Researcher: The target is the molybdopterin molybdotransferase MoeA from Nocardioides: MTDPACSVDEHRARVLEGVRALDAEVVPLADALGRRLAADVVADLSVPPFDHAAMDGFAVRAADVAAVPVSLPVTGAVAAGDEVTPLAPGTAIRIMTGAPVPPEADLVVPFEWTSGTDPVEVRERADAGRHIRFEGEDVRAGDVALAAGVRLGPAQLGLLTSVGASTVPVRSRPRLAVLSTGAELVKGHVPDSNSPTLVAAGRDAGADSAAFGPAPDDLAGFRTLLAAAAEAV

The starting nanobody, numbered sequentially along its chain, is: QVQLQESGGGLVQSGGSLRLSCAASRNDVRFNLMGWYRQAPGNQRELVASIRSRGYASYVDSVKGRFTISRDIAENTVYLQMNSLNPEDTAVYYCKGLRGYGDDEYDYWGKGTQVTVSS

Structure prediction before any mutation:
């Protein structure tokens, strides 16, 4: 039985009256694209996870290069994936982009500002802190990385991976069964264009949708199709 | 906007001590590195000391052993304890905070506080 004609606002209110938030489920990140978070996700890891060089060059103490030019002995080299190496006062460590910055260092001098040799002549300088990406400067472990309600696109999935999440709590997808009826559809005389359109619309809206039917015009056959649709969804 | 505000400067006799403070206007802005710089008349501004968020400190040779940089992460404040001051330490002292590198690298500077050491 169809309702009497009503305004768009009245119809919207009636539709929304029956809507409830779905339960949360925990899914792997591989299945999370397009889903909405059901709860805040707290970072397990800082981003970046440690201080690292933003450029190729030499890790130094800014105090040791306060006046240029200055020559420093090179006492080591660190590449991405290496363990951090301590830096002694008055020395430099050759460092590659992404490599861990020694905790005693507070400056990375770009290679282009130096002789590139051992000893290294530093010819230009920058203030302390330059050319270092600091641990947790984007997200700190323990902070909320993404809030409940956020839709998970590619950027969000990248952040979740970076903060150590392998699974996330998301709202369950609505399940939609599309049923078609009509004797002309059952007999095959008229193609059923409404079922593909409605299934596609449901999937565009984020539901798991499937078509069932066409239903026969007798009650027993209709009940059988309805039961099958309810079980499948 | 976060602002840095220095305090604790003034006039002191040679051999004396001062403690400079620099407070951020907001506790929710994290600085990954903070430092003290100074500028005497006619000179360029120079680094004095720096400290990373995890407490590693570095000093220029002229102040090593006499000055101590420290920070209070909870109050978002950095300090410079200056002992055994001499007239060559006379300068305007500036606080610097650095939030990060990358596209959003921000240098934050205080307005400075005068330190004058009399003989």
């Amino acid at each position: 039985m169809t309702d009497p004609a009503c305004s768009v606002d009245e119809h919207r209110a009636r539709v929304l009256e029956g809507v409830r938030a779905l339960d949360a489920e925990v899914v792997p990140l591989a299945d999370a694209l397009g889903r909405r978070l059901a709860a805040d996700v707290v970072a397990d890891l800082s981003v970046p996870p440690f201080d690292h060089a933003a450029m190729d060059g030499f890790a130094v103490r800014a105090a040791d290069v306060a006046a240029v030019p200055v020559s420093l002995p090179v006492t080591g080299a660190v590449a991405a994936g290496d363990e951090v190496t301590p830096l002694a006062p008055g020395t430099a460590i050759r460092i590659m982009t992404g490599a861990p910055v020694p905790p005693e260092a507070d400056l990375v001098v770009p290679f282009e500002w130096t002789s590139g040799t051992d000893p290294v002549e530093v010819r230009e300088r920058a203030d302390a802190g330059r050319h270092i990406r600091f641990e947790g400067e984007d997200v700190r472990a323990g902070d909320v990385a993404l809030a409940a309600g956020v839709r998970l696109g590619p950027a969000q999935l990248g952040l979740l991976t970076s903060v150590g999440a392998s699974t996330v709590p998301v709202r369950s997808r609505p399940r939609l069964a599309v049923l078609s009826t009509g004797a002309e559809l059952v007999k095959g005389h008229v193609p059923d264009s409404n079922s593909p359109t409605l299934v596609a619309a449901g999937r565009d809206a984020g539901a798991d949708s499937a078509a069932f039917g066409p239903a026969p015009d007798d009650l027993a056959g209709f009940r059988t199709l309805l039961a099958a649709a309810a079980e499948a969804v | 906007q976060v602002q840095l505000q220095e305090s604790g400067g003034g006039l002191v006799q040679s051999g004396g001590s001062l403690r400079l403070s620099c407070a951020a206007s907001r506790n929710d802005v994290r600085f990954n590195l903070m430092g003290w710089y100074r500028q005497a008349p006619g000179n360029q501004r120079e680094l004095v000391a720096s400290i990373r968020s995890r407490g590693y400190a570095s000093y220029v040779d002229s102040v090593k052993g006499r000055f101590t940089i420290s920070r209070d992460i909870a109050e978002n404040t950095v300090y410079l304890q200056m002992n055994s001051l001499n007239p060559e330490d006379t300068a305007v002292y500036y606080c610097k905070g650095l939030r990060g590198y990358g596209d959003d690298e921000y240098d934050y500077w205080g307005k400075g506080t005068q330190v004058t050491v009399s003989s």

Modeller: Every structure and every gain or loss in binding described here is computed rather than measured.

Researcher: What happens with isoleucine in place of the binder's Arg30, serine in place of Leu33, and methionine in place of both Arg52 and Tyr59?

Modeller: Arg30 touches target Glu135 and Arg140, Leu33 meets Ala128, and Tyr59 grazes Ala63. Arg52 forms a salt bridge with target Asp51 and hydrogen-bonds to the backbone of Pro102, Pro103 and Ala105. This candidate comes out far behind in the prediction. Met52 rests against target Asp106 and Phe134 but cannot make those polar bonds, plausibly the main cost, though no change is isolated.

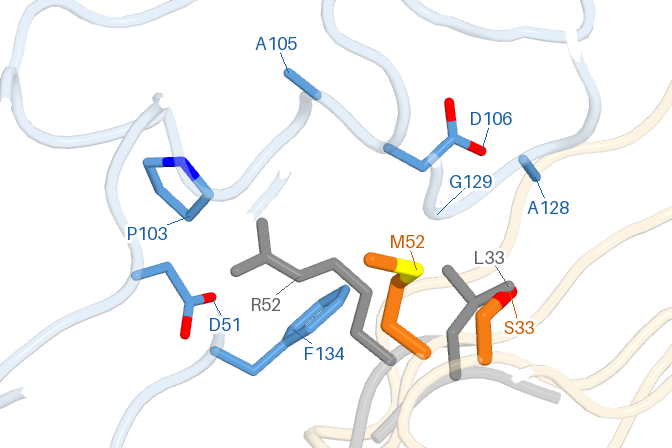
Methionine in place of Arg52 and serine in place of Leu33 near target Asp51 and Ala128, with old side chains gray, new ones orange and target residues blue. In every panel, a dashed line is a polar contact in that particular model; the text counts only contacts that most of the models share.

Researcher: And tyrosine in place of Asn32, in CDR1?

Modeller: Asn32 lies against target Phe134. The candidate is more likely to bind, by the model, and becomes the parent sequence. Tyr32 keeps that contact, adds target Glu137, and hydrogen-bonds to the backbone of Gly136 and Glu137. Its greater reach probably engages more of this loop.

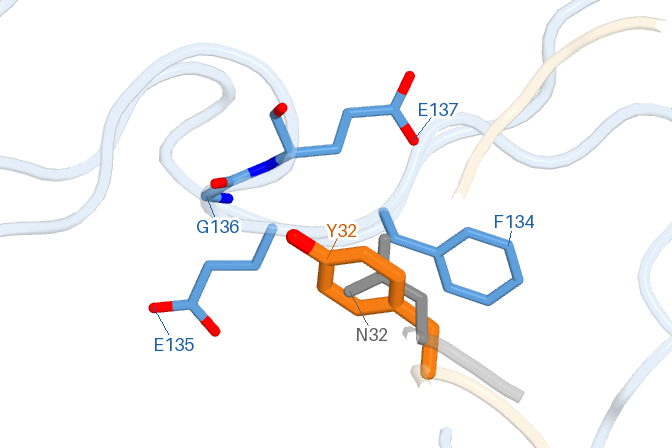
Tyrosine in place of Asn32, near target Phe134, Gly136 and Glu137.

Researcher: What about arginine in place of that Tyr32?

Modeller: Without tyrosine's hold on target Gly136 and Glu137, the candidate falls far behind in the prediction. Arg32 pairs with target Glu137 but approaches the positive Arg133, and the binder shifts. Repulsion and lost backbone bonds may outweigh the salt bridge.

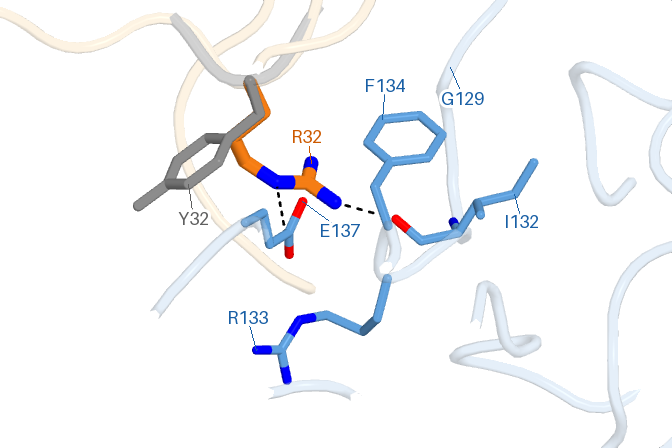
Arginine in place of Tyr32 near target Arg133 and Glu137, with the old binder overlaid on the new pose.

Researcher: Take isoleucine in place of Leu33, lysine in place of Arg54, glycine in place of Asp103 and glutamine in place of Glu105.

Modeller: Leu33 touches target Ala128, Arg54 pairs with Glu135, Asp103 grazes Arg130, and Glu105 has no stable partner. The prediction puts this candidate ahead, making it the parent sequence. Ile33 adds target Asp106, Gly129 and Phe134, Lys54 bridges Asp51 and Glu135, and Gly103's backbone bonds to Glu137. Gln105 hydrogen-bonds to target Arg130 and the backbone of Gly129 and Ile132. Shedding two negative charges near an acidic loop may help, but the credit cannot be divided.

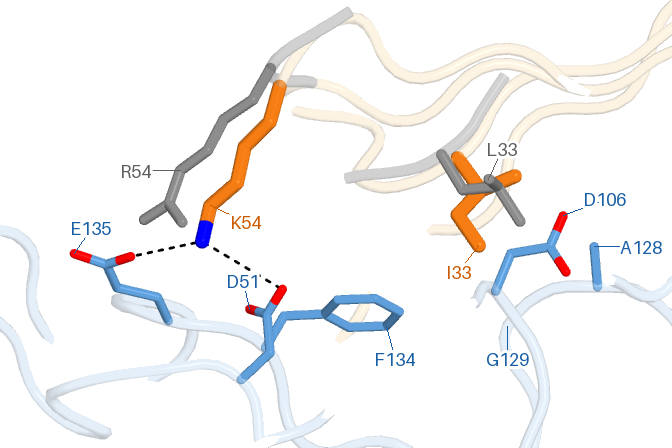
Isoleucine in place of Leu33 and lysine in place of Arg54, near target Asp51, Phe134 and Glu135.

Researcher: Serine in place of Gly102, in CDR3?

Modeller: Gly102's backbone bonds to target Asp138. The candidate is about as likely to bind, by the model, so glycine stays. Ser102 adds a backbone bond to target Glu137, apparently worth little alone.

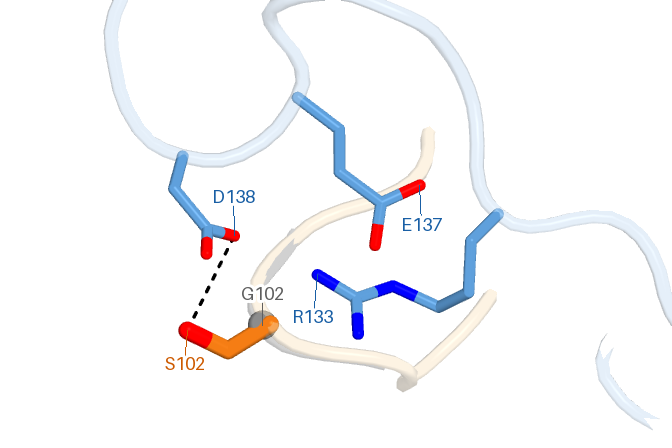
Serine in place of Gly102, near target Glu137 and Asp138.

Researcher: Arginine in place of Tyr101?

Modeller: Tyr101 rests on target Asp138. The prediction is level, and the parent sequence stands. Arg101 only brushes target Glu137 and Asp138: nearby opposite charges do not guarantee a salt bridge.

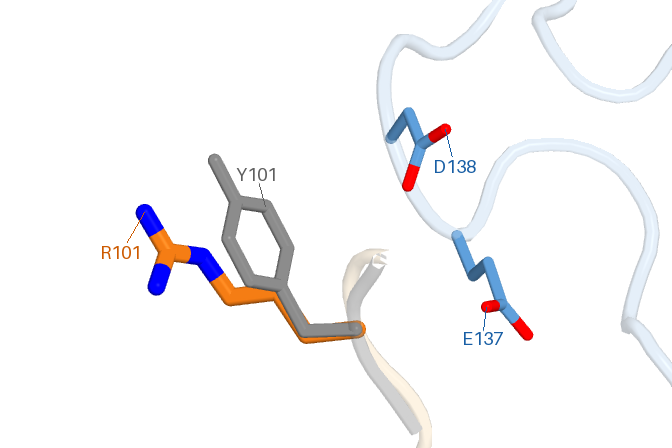
Arginine in place of Tyr101, near target Glu137 and Asp138.

Researcher: How about isoleucine in place of Arg30, alone?

Modeller: Arg30 lies against target Arg140 despite their like charges. The candidate comes out even in the prediction and is not kept. Ile30 retains the contact without the repulsion, but Tyr32 loses its bond to target Gly136, perhaps cancelling any benefit.

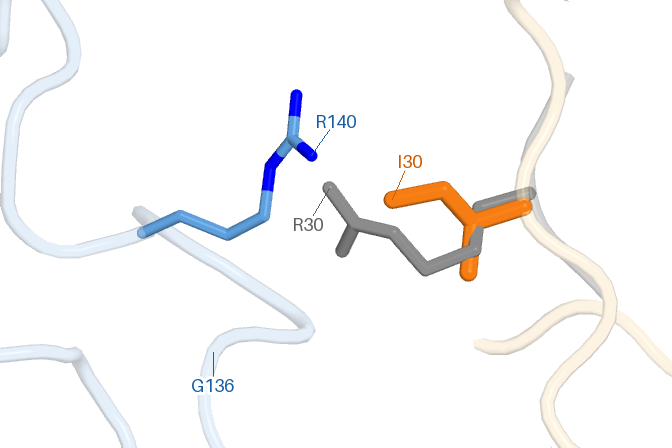
Isoleucine in place of Arg30, near target Gly136 and Arg140.

Researcher: Consider aspartate in place of Ser50, arginine in place of Ser58 and proline in place of Gly102.

Modeller: Ser50 hydrogen-bonds to target Asp106, Ser58 grazes Arg61, Ala63 and Asp106, and Gly102 bonds to Asp138. By the model, binding is far less likely. The binder cannot be placed reliably, so new contacts are unknown. Aspartate might repel target Asp106, arginine might crowd the site, and proline lacks a backbone hydrogen to donate.

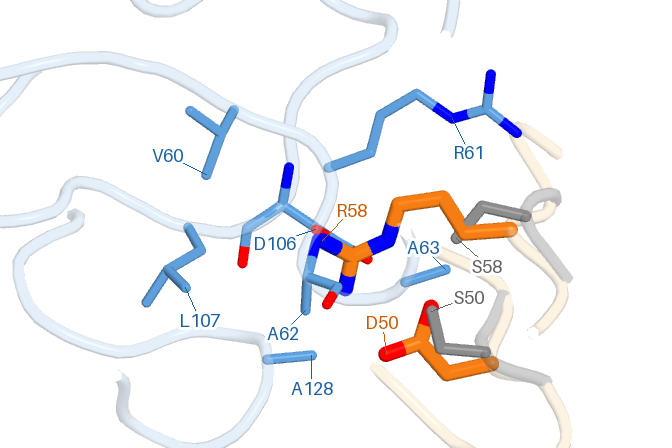
Arginine in place of Ser58 and aspartate in place of Ser50, overlaid on the earlier pose near target Arg61 and Asp106.

Researcher: And glutamate in place of Ser50, arginine in place of Tyr56 and aspartate in place of Tyr101?

Modeller: Ser50 bonds to target Asp106, Tyr56 covers Pro103 and Glu104, and Tyr101 meets Asp138. This one comes out behind in the prediction. Each new residue faces its own charge on the target: Glu50 near Asp106, Arg56 near Arg61, Asp101 near Asp138. Repulsion is a likely cause, and Tyr32 also loses its backbone partners.

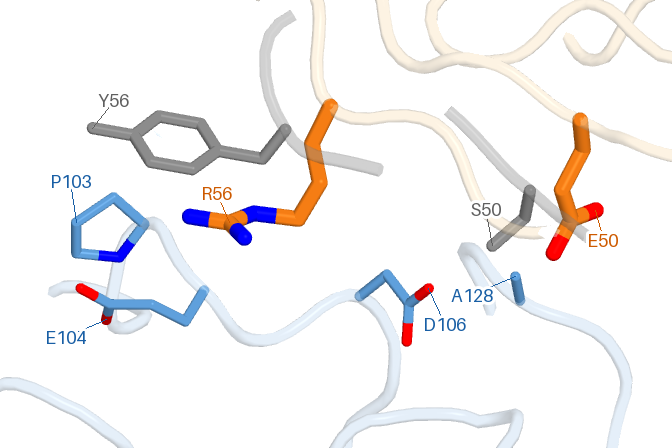
Arginine in place of Tyr56 and glutamate in place of Ser50, near target Glu104 and Asp106.

Researcher: What of valine in place of Tyr32, arginine in place of Lys54, proline in place of Ala57 and leucine in place of Tyr59?

Modeller: Tyr32 holds target Phe134, Gly136 and Glu137, Lys54 bridges Asp51 and Glu135, and the other two graze Arg61. The candidate roughly ties in the prediction, leaving the parent sequence unchanged. Val32 keeps only target Phe134, and Arg54 only Glu135. The contacts don't explain why these losses are tolerated.

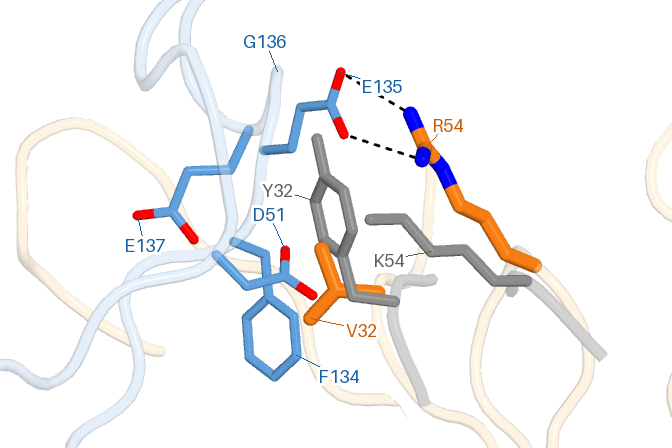
Valine in place of Tyr32 and arginine in place of Lys54, near target Phe134 and Glu135.

Researcher: Leucine in place of Tyr32, arginine in place of Gly100 and tyrosine in place of Gly103?

Modeller: All three old residues contact target Glu137, Gly100 only faintly. The candidate is much less likely to bind, by the model. Arg100 gains a salt bridge to that glutamate, but Leu32 makes no hydrogen bonds and Tyr103 has no lasting contact. Since valine at 32 is tolerated in another combination, bulk replacing the flexible glycines is the likelier problem.

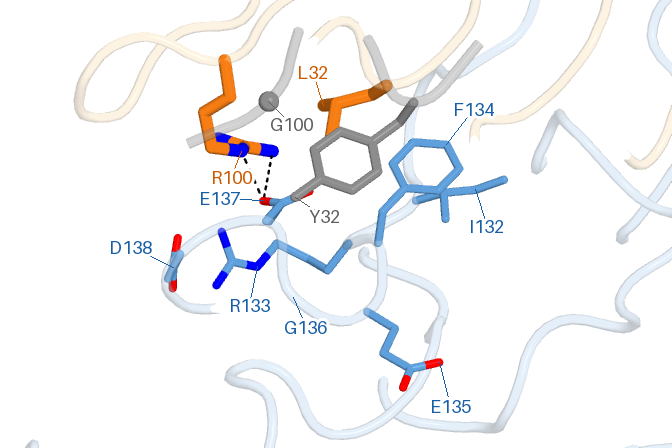
Leucine in place of Tyr32 and arginine in place of Gly100, near target Arg133, Phe134 and Glu137.

Researcher: Suppose glutamate in place of Ser58, histidine in place of Gly100, arginine in place of Tyr101 and tyrosine in place of Asp107.

Modeller: Ser58 sits lightly by target Asp106, Gly100 grazes Glu137, Tyr101 meets Asp138, and Asp107 pairs with Arg130. The prediction leaves this candidate far behind, with no dependable placement. An acid near target Asp106 or a lost salt bridge could contribute.

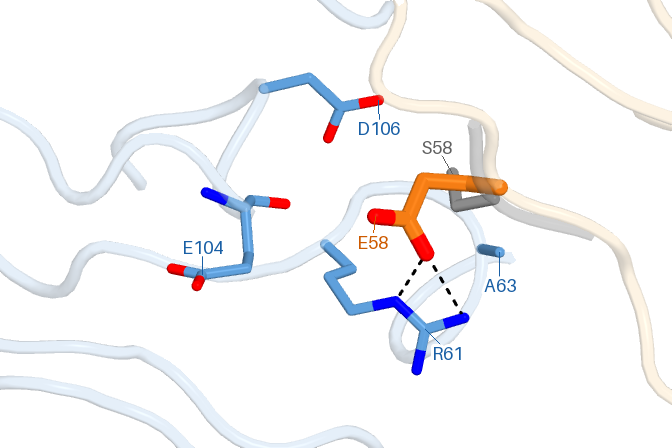
Glutamate in place of Ser58, near target Arg61 and Asp106.

Researcher: Isoleucine in place of Ser53, with serine in place of both Gly100 and Gly102?

Modeller: Ser53 has no regular partner, Gly100 grazes target Glu137, and Gly102 bonds to Asp138. The candidate comes out ahead in the prediction and becomes the parent sequence. Ser100 touches target Phe134 and hydrogen-bonds to Glu137, Ser102 bonds to Glu137 and Asp138, and Ile53 stays unengaged. Small hydroxyl groups seem to suit these acids. Ser102 alone is neutral, so the gain probably needs at least one companion change.

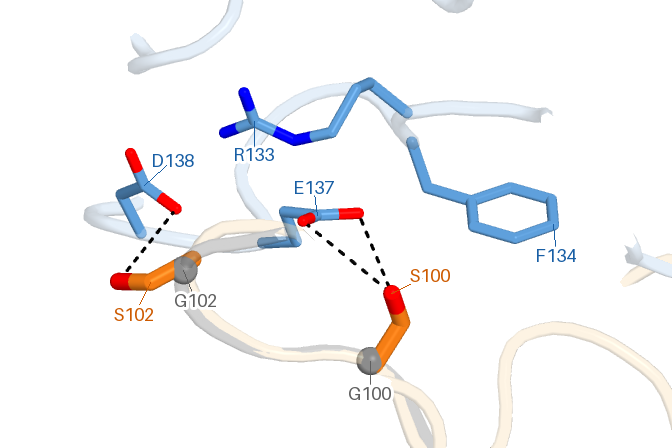
Serine in place of Gly100 and Gly102, near target Phe134, Glu137 and Asp138.

Researcher: Lysine in place of Ser58?

Modeller: Ser58 just brushes target Arg61, Ala63 and Asp106. Binding becomes far less likely, by the model. Lys58 presses against target Arg61, Glu104 and Asp106 and bonds to Glu104's backbone, so added contact is no guarantee. Every candidate with a long, charged residue here fares badly, whichever the sign, which suggests limited room.

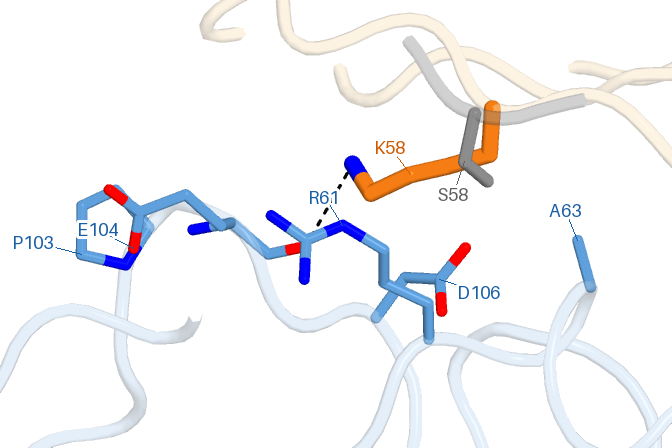
Lysine in place of Ser58, near target Arg61, Glu104 and Asp106.

Researcher: Valine in place of Tyr32, glutamine in place of Arg52 and alanine in place of Leu98?

Modeller: Tyr32 bonds to target Gly136 and Glu137, Arg52 holds Asp51 and the backbone around Pro103, and Leu98 covers Gly129 and Phe134. This candidate lands far behind in the prediction. Val32 keeps only target Phe134, Gln52 scarcely reaches the target, and Ala98 loses contact. Losing Arg52 is again a plausible cause, though not an isolated one.

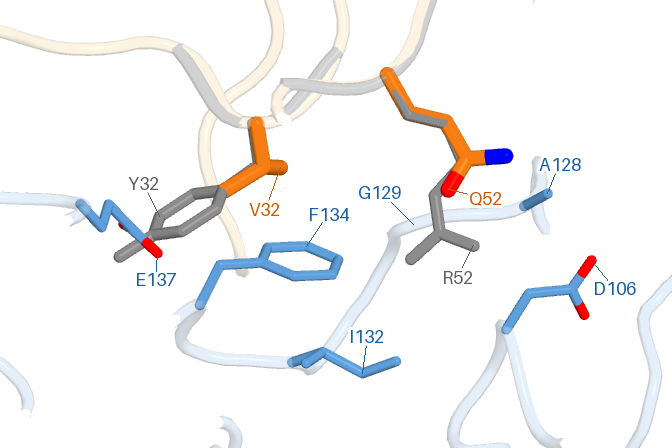
Glutamine in place of Arg52 and valine in place of Tyr32 near target Asp106 and Phe134, with the old binder overlaid on the new pose.

Researcher: Proline in place of Ile33?

Modeller: Ile33 sits against target Ala128 and Phe134. The model makes this candidate much less likely to bind. Pro33 touches both too, but Arg30 loses target Arg140 and Tyr32 its bond to Gly136. Proline's rigid backbone may distort CDR1.

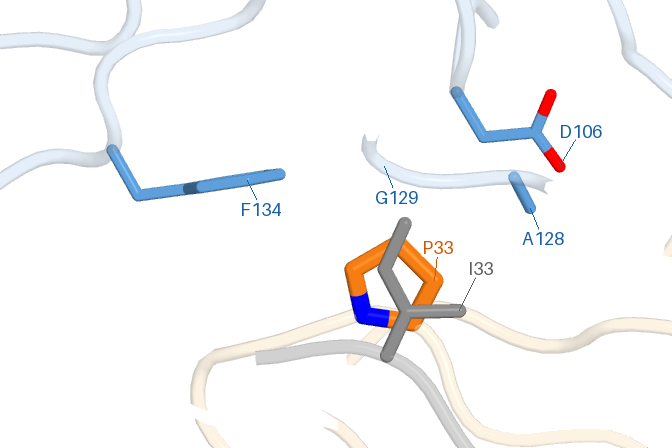
Proline in place of Ile33, near target Ala128 and Phe134.

Researcher: Glutamate in place of Asp107?

Modeller: Asp107 pairs with target Arg130, close to Asp127. The prediction is essentially unchanged, and aspartate stays. Glu107 remains near target Asp127 but loses the salt bridge, suggesting that bridge matters little.

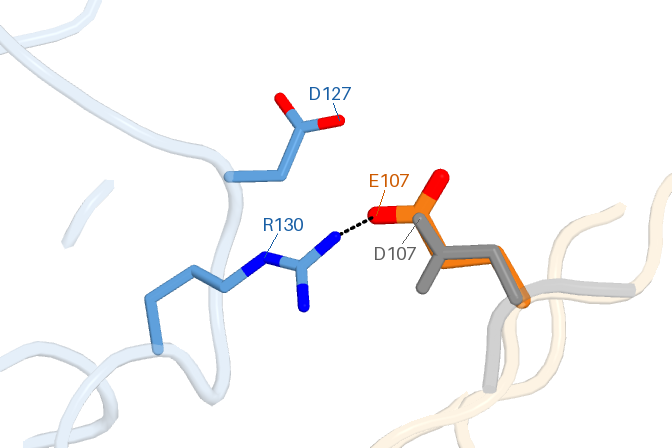
Glutamate in place of Asp107, near target Asp127 and Arg130.

Researcher: Which design is best overall?

Modeller: It carries Tyr32, Ile33, Ile53, Lys54, Ser100, Ser102, Gly103 and Gln105, and comes out far ahead of the start in the prediction, with a confidently modelled interface: QVQLQESGGGLVQSGGSLRLSCAASRNDVRFYIMGWYRQAPGNQRELVASIRIKGYASYVDSVKGRFTISRDIAENTVYLQMNSLNPEDTAVYYCKGLRSYSGDQYDYWGKGTQVTVSS

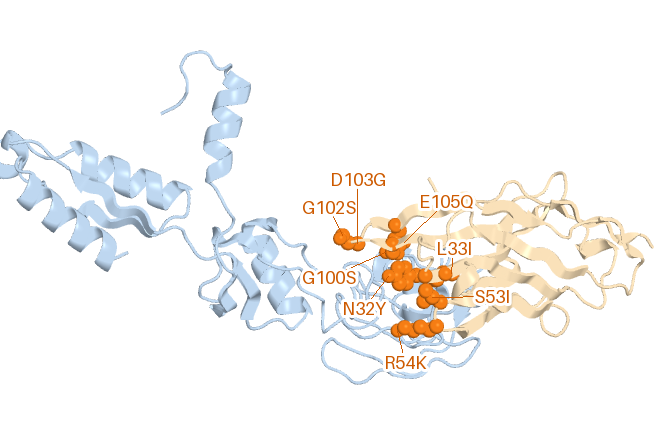
The final complex, with the target pale blue, the binder pale orange, and side chains that differ from the start as orange spheres.

Researcher: What does this target want from a binder?

Modeller: The predictions favor hydrogen-bond donors for its acidic loops and exposed backbone, with hydrophobic contact around its Phe134. In CDR2, that means Arg52 and Lys54 facing target Asp51, Ser50 bonding to Asp106, and Tyr56 covering Pro103. Binder Tyr32, Ile33 and Leu98 gather around target Phe134; tyrosine at 32 is the only gain isolated to one change, though valine is tolerated in one combination. In CDR3, they favor small residues at 100, 102 and 103 beside target Glu137 and Asp138, and a neutral glutamine at 105 by Arg130. Binder positions 30, 101 and 107 allow some variation.

The predictions disfavor arginine at 32, proline at 33 and long, charged side chains at 58. Less certainly, because those changes come in groups, they also argue against acids at 50, bulk at 100 and 103, and giving up Arg52.